Client: A lone arginine is the only charged residue in an otherwise largely hydrophobic site on my target, a Roadblock/LAMTOR2 domain-containing protein from Nocardiopsis.

The target sequence is: MHTSTAPLAHQKNGRLAPRLTRFRDEHRLGDVVLFDDDGVVIAFAGGDEVPVNPRTQMRAEQAGALYQRLLSMTQAVPCALWRKGAGLRGEVAQLITLTYGAGGGPARPGAGWPVVVYPVVETIGLVADAPPRPDGSALELPDLGRHLVLLGEALRPLVETA

My starting minibinder, 78 residues long, is: PATLPIQVSADADGKLVLRVDAADVRRAYQGKVDPDDFRDVMAERFEALEGATVEASRTPDGVLELVIDSEELNRLLN

Structure prediction before any mutation:
Amino acid sequence: MHTSTAPLAHQKNGRLAPRLTRFRDEHRLGDVVLFDDDGVVIAFAGGDEVPVNPRTQMRAEQAGALYQRLLSMTQAVPCALWRKGAGLRGEVAQLITLTYGAGGGPARPGAGWPVVVYPVVETIGLVADAPPRPDGSALELPDLGRHLVLLGEALRPLVETA
Amino acid sequence: PATLPIQVSADADGKLVLRVDAADVRRAYQGKVDPDDFRDVMAERFEALEGATVEASRTPDGVLELVIDSEELNRLLN
């Protein structure tokens, strides 16, 4: 069950939504959503003009469920396999990519388009998708990932000062 | 930051399928992680933490695969 976090989400959404909107428009993306580790939408592209809709909320919930599991596991692998007191603890991979269908869930291979999730901080993730463009062009998964990493790093100071 | 792309999809039965290129594991962990060990640790953690049944494999072209059957994950993602 999700309870509303409207006071906090409203505060952060007002500062974050214009930046997410510009990013979406610049790269001609579909959804761009910032979510917490409970899958609650913090901010999304267009959110200063429209309220959150069910598709955006579902995308945040699915991304959040995978985000926690995959991030914790990729961070735990160095500790489980290597040298005590040393190694890659805290230097774990930062990009989690999903491929899933237009409905926002995992899909069979070939049935969806790129969706990338990027950990901004331990409790806040960023998810974006890149549906086919009207001119038939498509943003490749590595390019979407690179763009999202840059956005996430730019957002990090904004989300940490809250 | 170092990145590790993890592809997530569903198979014909609706089970969650994770795919990770072994070369990406080597790159992300600076060659210090054996990709097969990475796969096995992930499988063990999904089994222990999610109560999942996990089938782990590696394709001939170097893709690590985890097929994860978990009622809770299926509910959350599908």
């Amino acid at each position: 069950m999700h309870t509303s976090t409207a006071p906090l989400a409203h505060q952060k959404n007002g500062r974050l939504a214009p930046r997410l909107t510009r990013f979406r428009d610049e790269h001609r993306l579909g959804d761009v959503v910032l979510f917490d580790d409970d899958g609650v939408v913090i901010a999304f592209a267009g959110g200063d003009e429209v309220p959150v809709n069910p598709r955006t909320q579902m995308r945040a919930e699915q991304a959040g469920a995978l985000y926690q599991r995959l991030l914790s596991m990729t961070q735990a692998v160095p500790c489980a396999l290597w040298r005590k007191g040393a190694g890659l603890r805290g230097e774990v991979a930062q990009l989690i990519t999903l491929t899933y269908g237009a409905g926002g869930g995992p899909a069979r291979p070939g049935a969806g388009w790129p969706v990338v999730v990027y950990p901004v901080v331990e409790t806040i993730g960023l998810v974006a998708d890149a549906p086919p463009r009207p001119d038939g062009s498509a943003l490749e998964l590595p390019d979407l990932g690179r763009h999202l990493v840059l956005l996430g790093e730019a957002l990090r100071p904004l989300v940490e000062t809250a | 930051p170092a990145t590790l792309p993890i592809q997530v999809s569903a198979d014909a039965d609706g089970k969650l399928v994770l795919r990770v290129d072994a070369a990406d594991v080597r790159r992300a962990y600076q060659g210090k992680v054996d990709p097969d060990d990475f796969r096995d640790v992930m499988a063990e953690r999904f089994e222990a933490l999610e109560g999942a049944t996990v089938e782990a494999s590696r394709t001939p072209d170097g893709v690590l695969e985890l097929v994860i059957d978990s009622e809770e994950l299926n509910r959350l993602l599908n």

How do they fit together?

Consultant: Every structure and binding outcome here is a prediction, with no experimental affinity data behind it. That arginine, target R69, forms salt bridges with binder E50 and E72. The binder's helices cover the target's helical face from Q62 to L81, while its first strand pairs with the target strand around T97 and T99.

Client: Is predicted binding lower or higher after P1→M and V41→Q in the binder?

Consultant: Neither; essentially the same. At the binder's tip, M1 keeps proline's contact with target V149 and adds A93. In the second helix, Q41 lies against target V77 and L81, as valine does. Contacts with target P106 fall away elsewhere, and the starting design stays.

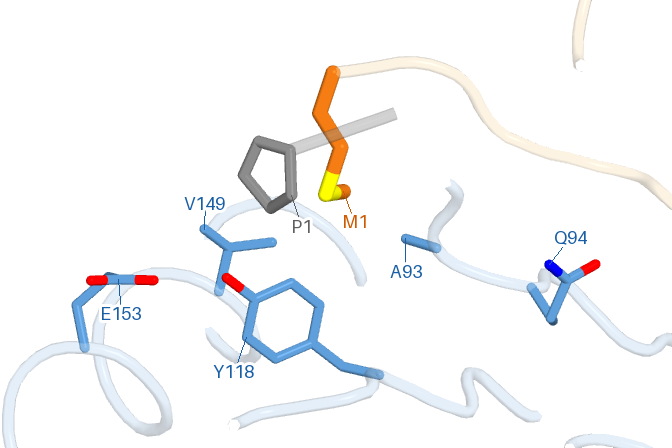
P1→M near target A93 and V149, with the old side chain gray, the new one orange and target residues blue. The close-ups each come from a single predicted structure, whose polar contacts are dashed; the discussion ignores those that don't recur across predictions.

Client: Evaluate L18→F with V33→F: better binder, worse or equivalent?

Consultant: Equivalent, as modelled. Position 18, in the second strand, only grazes target L70 with either side chain. The larger F33 extends a loop contact from target L81 to P78 and L88, but binder Y29 loses its hydrogen bond to the target T74 backbone. Neither mutation is kept.

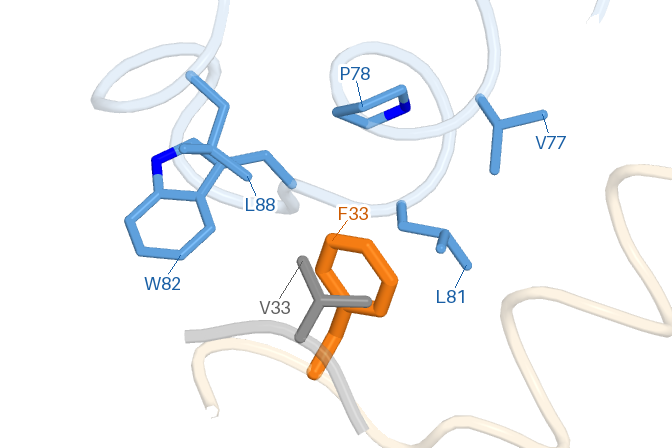
V33→F beside target P78, L81 and L88.

Client: Do I6→Y and L73→Y tend to improve or spoil binding?

Consultant: They seem to do neither in the predictions. Y6 keeps the backbone pairing with target T97, adds pairing with L95, rests on T74 and I96 and hydrogen bonds to Q94. In the third helix, Y73 spreads from target R69 to L66 and L70. Lost P106 contacts may offset these gains, and the starting design remains.

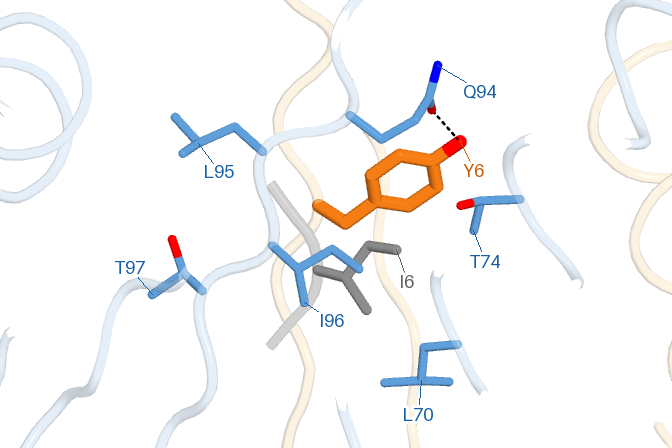
I6→Y among target T74, Q94, L95, I96 and T97.

Client: True or false: S9→T with A28→V strengthens binding.

Consultant: False; predicted binding is essentially unchanged, so both are dropped. Both positions are peripheral. The pose shifts, T9 brushes target A102 instead of the P106 region, and V28 loses alanine's faint contact with target A93.

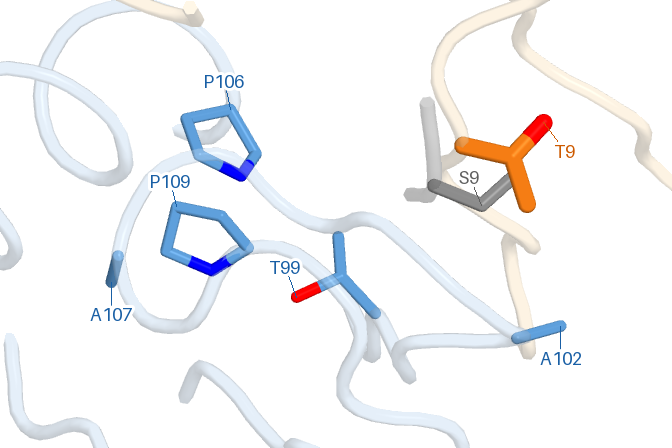
S9→T near target A102, P106 and A107.

Client: Is binding diminished with A10→R and V41→M?

Consultant: No, it is computed to be undiminished, though no better, and neither is retained. R10 gives up alanine's packing on target P106 and its backbone bond to A107. M41 adds target A80 to V77 and L81. Either that compensates or the loop contacts matter little.

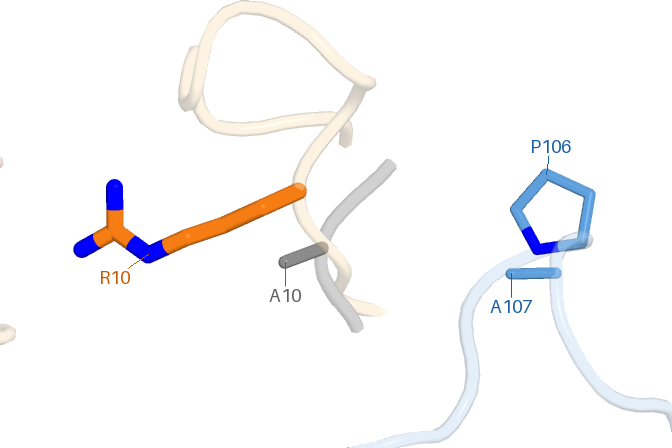
A10→R near target P106 and A107.

Client: How do V8→I and R45→F alter the way the binder recognises the target?

Consultant: Predicted recognition improves, making this the best design so far. I8 keeps its backbone bond to target T99 but trades L66, L98 and P106 for L70. In the second helix, F45 keeps arginine's contacts with target M73 and A76 and adds S72. An aromatic ring plausibly suits that uncharged patch better than a charged group, although either mutation could be responsible.

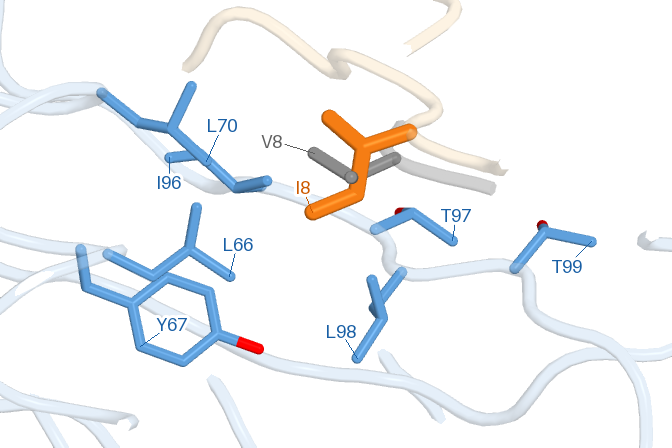
V8→I among target L66, L70, L98 and T99.

Client: On that new background, is binding lower or higher after E50→L and N78→S?

Consultant: Lower, by prediction, so both are discarded. Leucine cannot form glutamate's salt bridge and hardly reaches target R69. At the binder's far end, S78 skims target Q62, where asparagine has no lasting contact. The missing charge pair is the likelier cause.

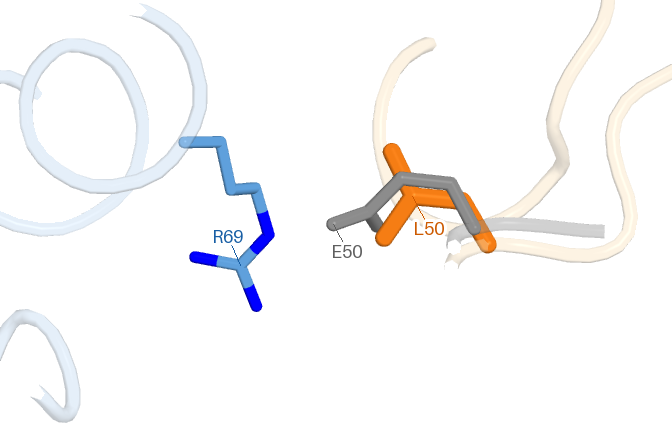
E50→L opposite target R69.

Client: Evaluate P5→N with V41→Q: better, worse or equivalent?

Consultant: A far better predicted binder, and now the best design so far. Proline makes no lasting target contact, whereas N5 hydrogen bonds to target T97. Replacing proline also restores a backbone NH, which may regularise the strand. Q41 adds target A80 to V77 and L81. The pose shifts, bringing binder L4 onto target T74, L18 onto L70 and K32 onto W82. The earlier V41→Q mutant shows no gain, which hints at N5, but its background and partner mutation differ.

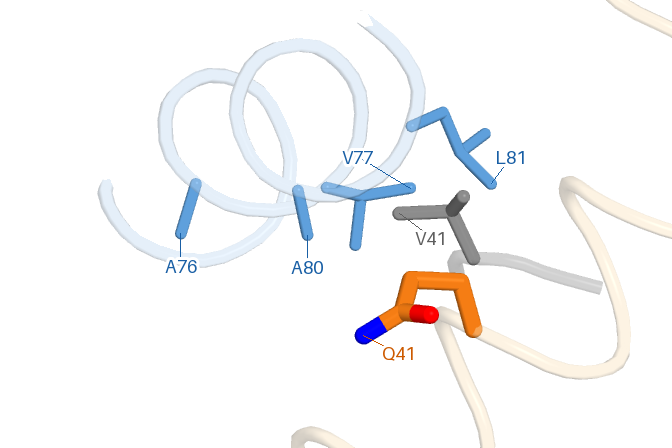
V41→Q beside target V77, A80 and L81.

Client: Building on that, do P1→M and S9→T tend to improve or spoil binding?

Consultant: They are predicted to spoil it badly and are left out. M1 rests on target Q94 just as proline now does, and position 9 merely swaps light contacts with target G101 and P106 for T99. The contacts don't explain the drop. Both mutations appear in neutral mutants of the starting design, so context may matter.

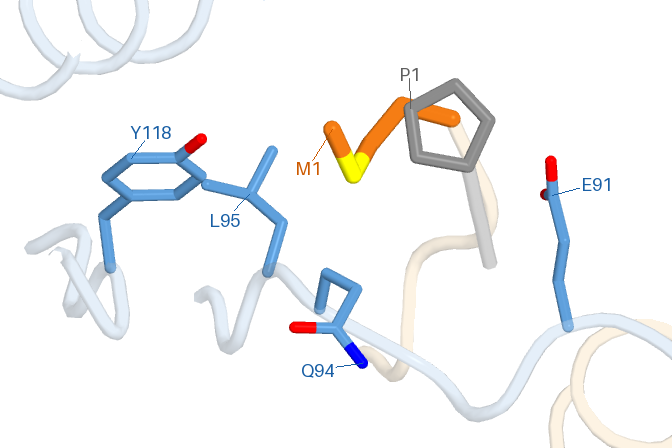
P1→M near target Q94 and L95.

Client: True or false: L76→I with L77→K strengthens binding.

Consultant: False; modelled binding gets much weaker, and neither is kept. I76 still meets target A65 and L66 and adds Q62, while position 77 stays off the target. However, binder E50 loses its salt bridge to R69, and K32 leaves W82. Perhaps a branched isoleucine or an added positive charge unsettles the binder's third helix.

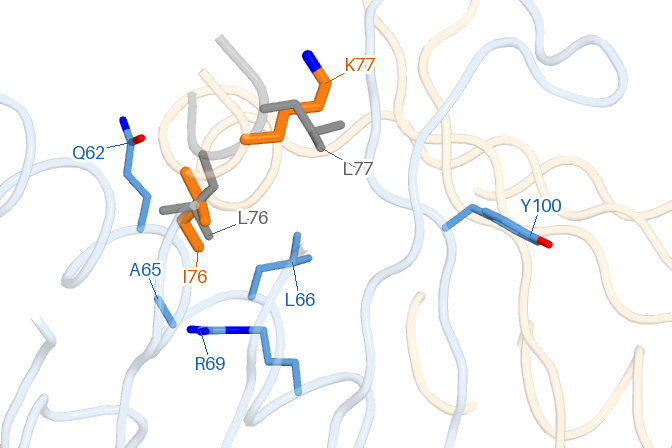
L76→I and L77→K near target Q62, A65, L66 and R69.

Client: Is binding diminished with S9→T and R75→D?

Consultant: Yes, greatly diminished in the model, so both are dropped. T9 only brushes target T99 and P106, and position 75 has no stable target contact with either charge. The damage seems indirect, since binder L4, L18 and K32 lose their packing on target T74, L70 and W82. Aspartate is a poor helix former, but its share is unknown.

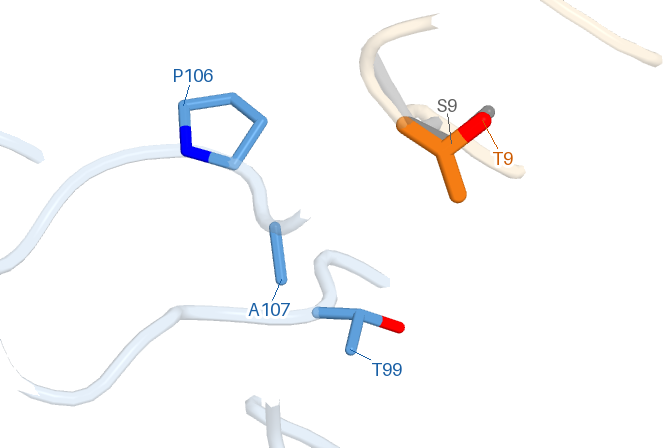
S9→T near target T99 and P106, with the old binder laid onto the new pose.

Client: How do Y29→F and G51→S alter recognition?

Consultant: Predicted recognition worsens sharply, and the best design so far stands. Without its hydroxyl, residue 29 in the first helix keeps target P78 but exchanges V92 for L88. Position 51 stays clear of the target, though glycine may permit a loop shape that serine resists. Packing on target T74 and W82 is also lost.

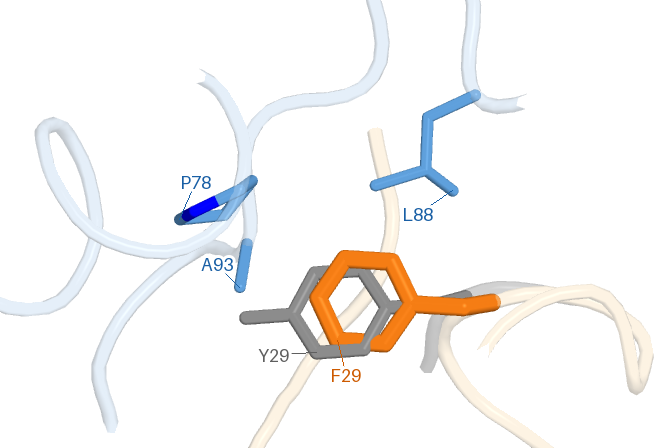
Y29→F near target P78 and L88, with the old binder laid onto the new pose.

Client: Is binding lower or higher after L18→W and F38→M?

Consultant: Much lower, as computed; neither goes forward. W18 loses leucine's packing on target L70 and only grazes T74. In the second helix, M38 touches target P78 instead of the V77 and L81 covered by phenylalanine. The pose shifts, suggesting that these hydrophobic contacts depend on shape as well as greasiness.

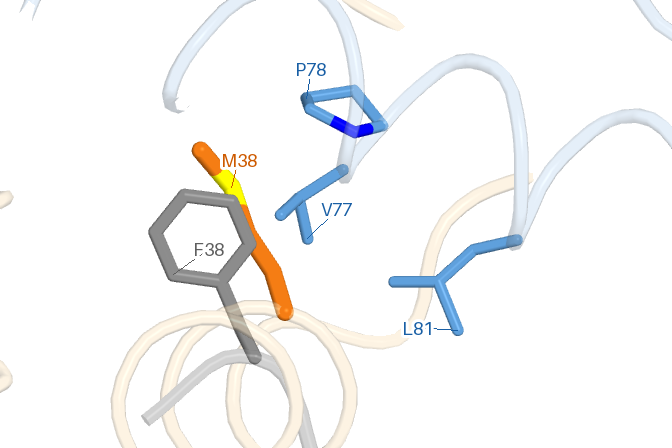
F38→M beside target V77, P78 and L81.

Client: Evaluate R19→Q with V33→Y: better, worse or equivalent?

Consultant: Equivalent in the predictions, so neither is adopted. Q19 gives up arginine's contact with target P106. Y33 leaves target W82 for P78, L81 and G87, and hydrogen bonds to the L88 backbone. As with F33, a ring fits here without an evident net gain.

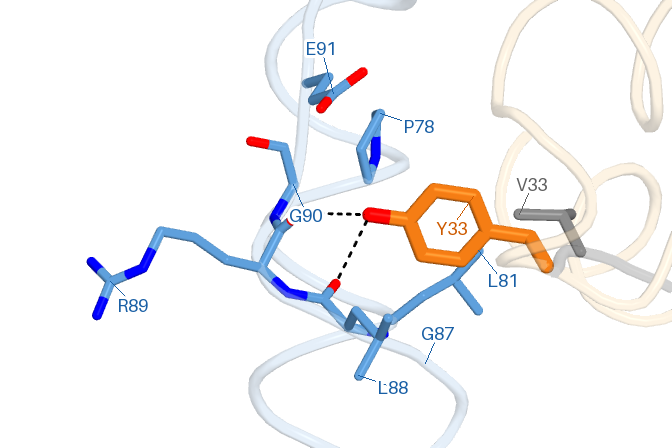
V33→Y among target P78, L81, G87 and L88.

Client: Do E50→A and L76→E tend to improve or spoil binding?

Consultant: They are expected to spoil it severely and are rejected. The complex cannot be modelled with confidence, so the new contacts are unknown. Alanine cannot replace the salt bridge to target R69, and glutamate puts a charge where leucine covers target A65 and L66. Either could be damaging.

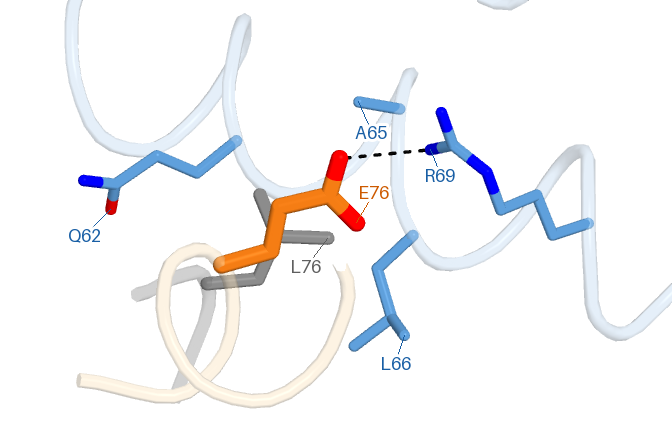
L76→E near target A65, L66 and R69.

Client: True or false: F38→Y with Q41→H strengthens binding.

Consultant: False; predicted binding gets far weaker, and both are set aside. Y38 keeps target V77 but loses L81. H41 retains glutamine's contacts with target V77, A80 and L81 and adds K84. A hydroxyl may sit poorly on this nonpolar patch, or the neighbouring rings may crowd each other.

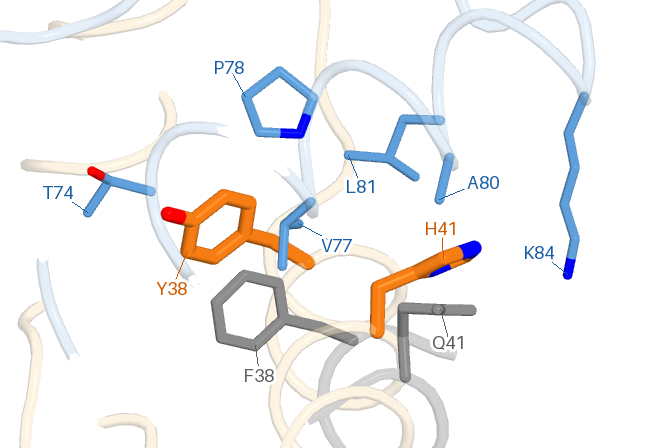
F38→Y and Q41→H beside target V77, A80, L81 and K84.

Client: Is binding diminished with P1→H and F46→M?

Consultant: Yes, the model has it strongly diminished, and neither is kept. H1 leaves target Q94 and scarcely reaches E91. M46 still lies against target M73, but a flexible chain may support the second helix less well than a ring. The contacts don't settle the cause.

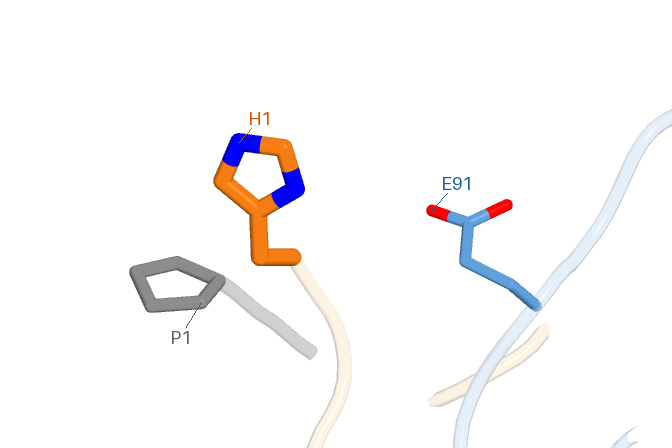
P1→H near target E91, with the old binder laid onto the new pose.

Client: How do L4→F and E72→Q alter recognition?

Consultant: Computed recognition worsens greatly, so both are dropped. F4 still touches target T74 but loses leucine's backbone bonds to L95 and T97. Neutral Q72 loses the salt bridge to target R69. Strand pairing and charge pairing suffer together, so their costs cannot be separated.

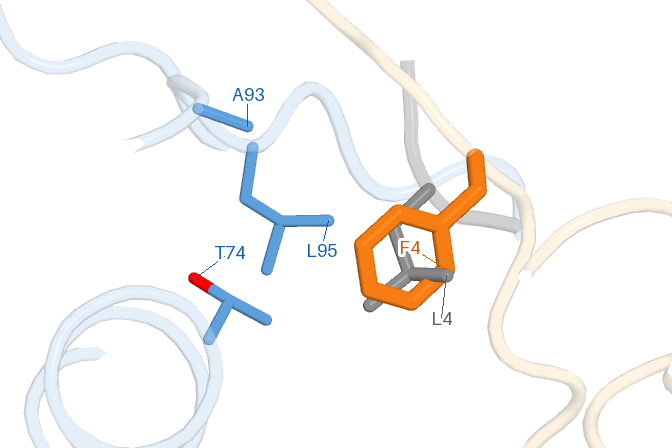
L4→F near target T74 and L95.

Client: Which design is best overall?

Consultant: The one carrying P5→N, V8→I, V41→Q and R45→F. It is predicted to bind far better than the start, with a confidently modelled interface.

Its sequence is: PATLNIQISADADGKLVLRVDAADVRRAYQGKVDPDDFRDQMAEFFEALEGATVEASRTPDGVLELVIDSEELNRLLN

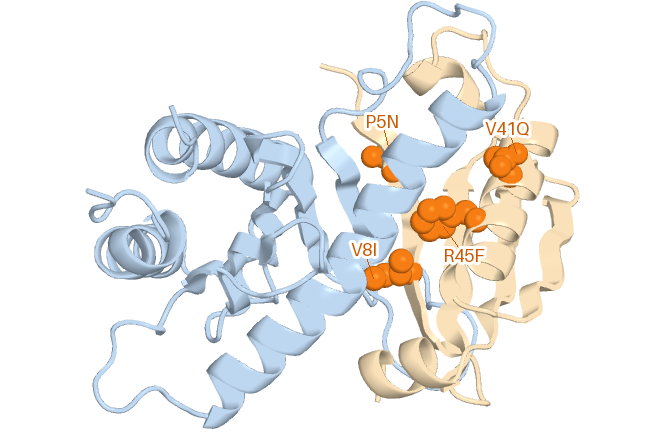
The final complex, with the target pale blue, the binder pale orange and side chains that differ from the start as orange spheres.

Client: What does this target want from a binder?

Consultant: The predictions favor a strand that pairs with the target backbone from Q94 to G101, with leucine at binder position 4, a hydrogen-bonding asparagine at 5 and isoleucines at 6 and 8 against target L98. They also favor glutamates at 50 and 72 facing target R69; every mutant that neutralises one fares worse, though each carries another mutation.

The helical face appears to want closely fitted hydrophobic side chains: binder F45 and F46 on target M73, F38 on V77 and L81, Y29 on P78, L18 on L70, and L76 on A65 and L66. Glutamine suits position 41, position 33 tolerates rings, and contacts with target P106 seem expendable.

The predictions argue against removing those acids, disturbing the strand pairing or putting a charge at 76. They also warn against assuming that conservative swaps or extra contacts will help, or that a mutation tolerated in one pose stays harmless in another.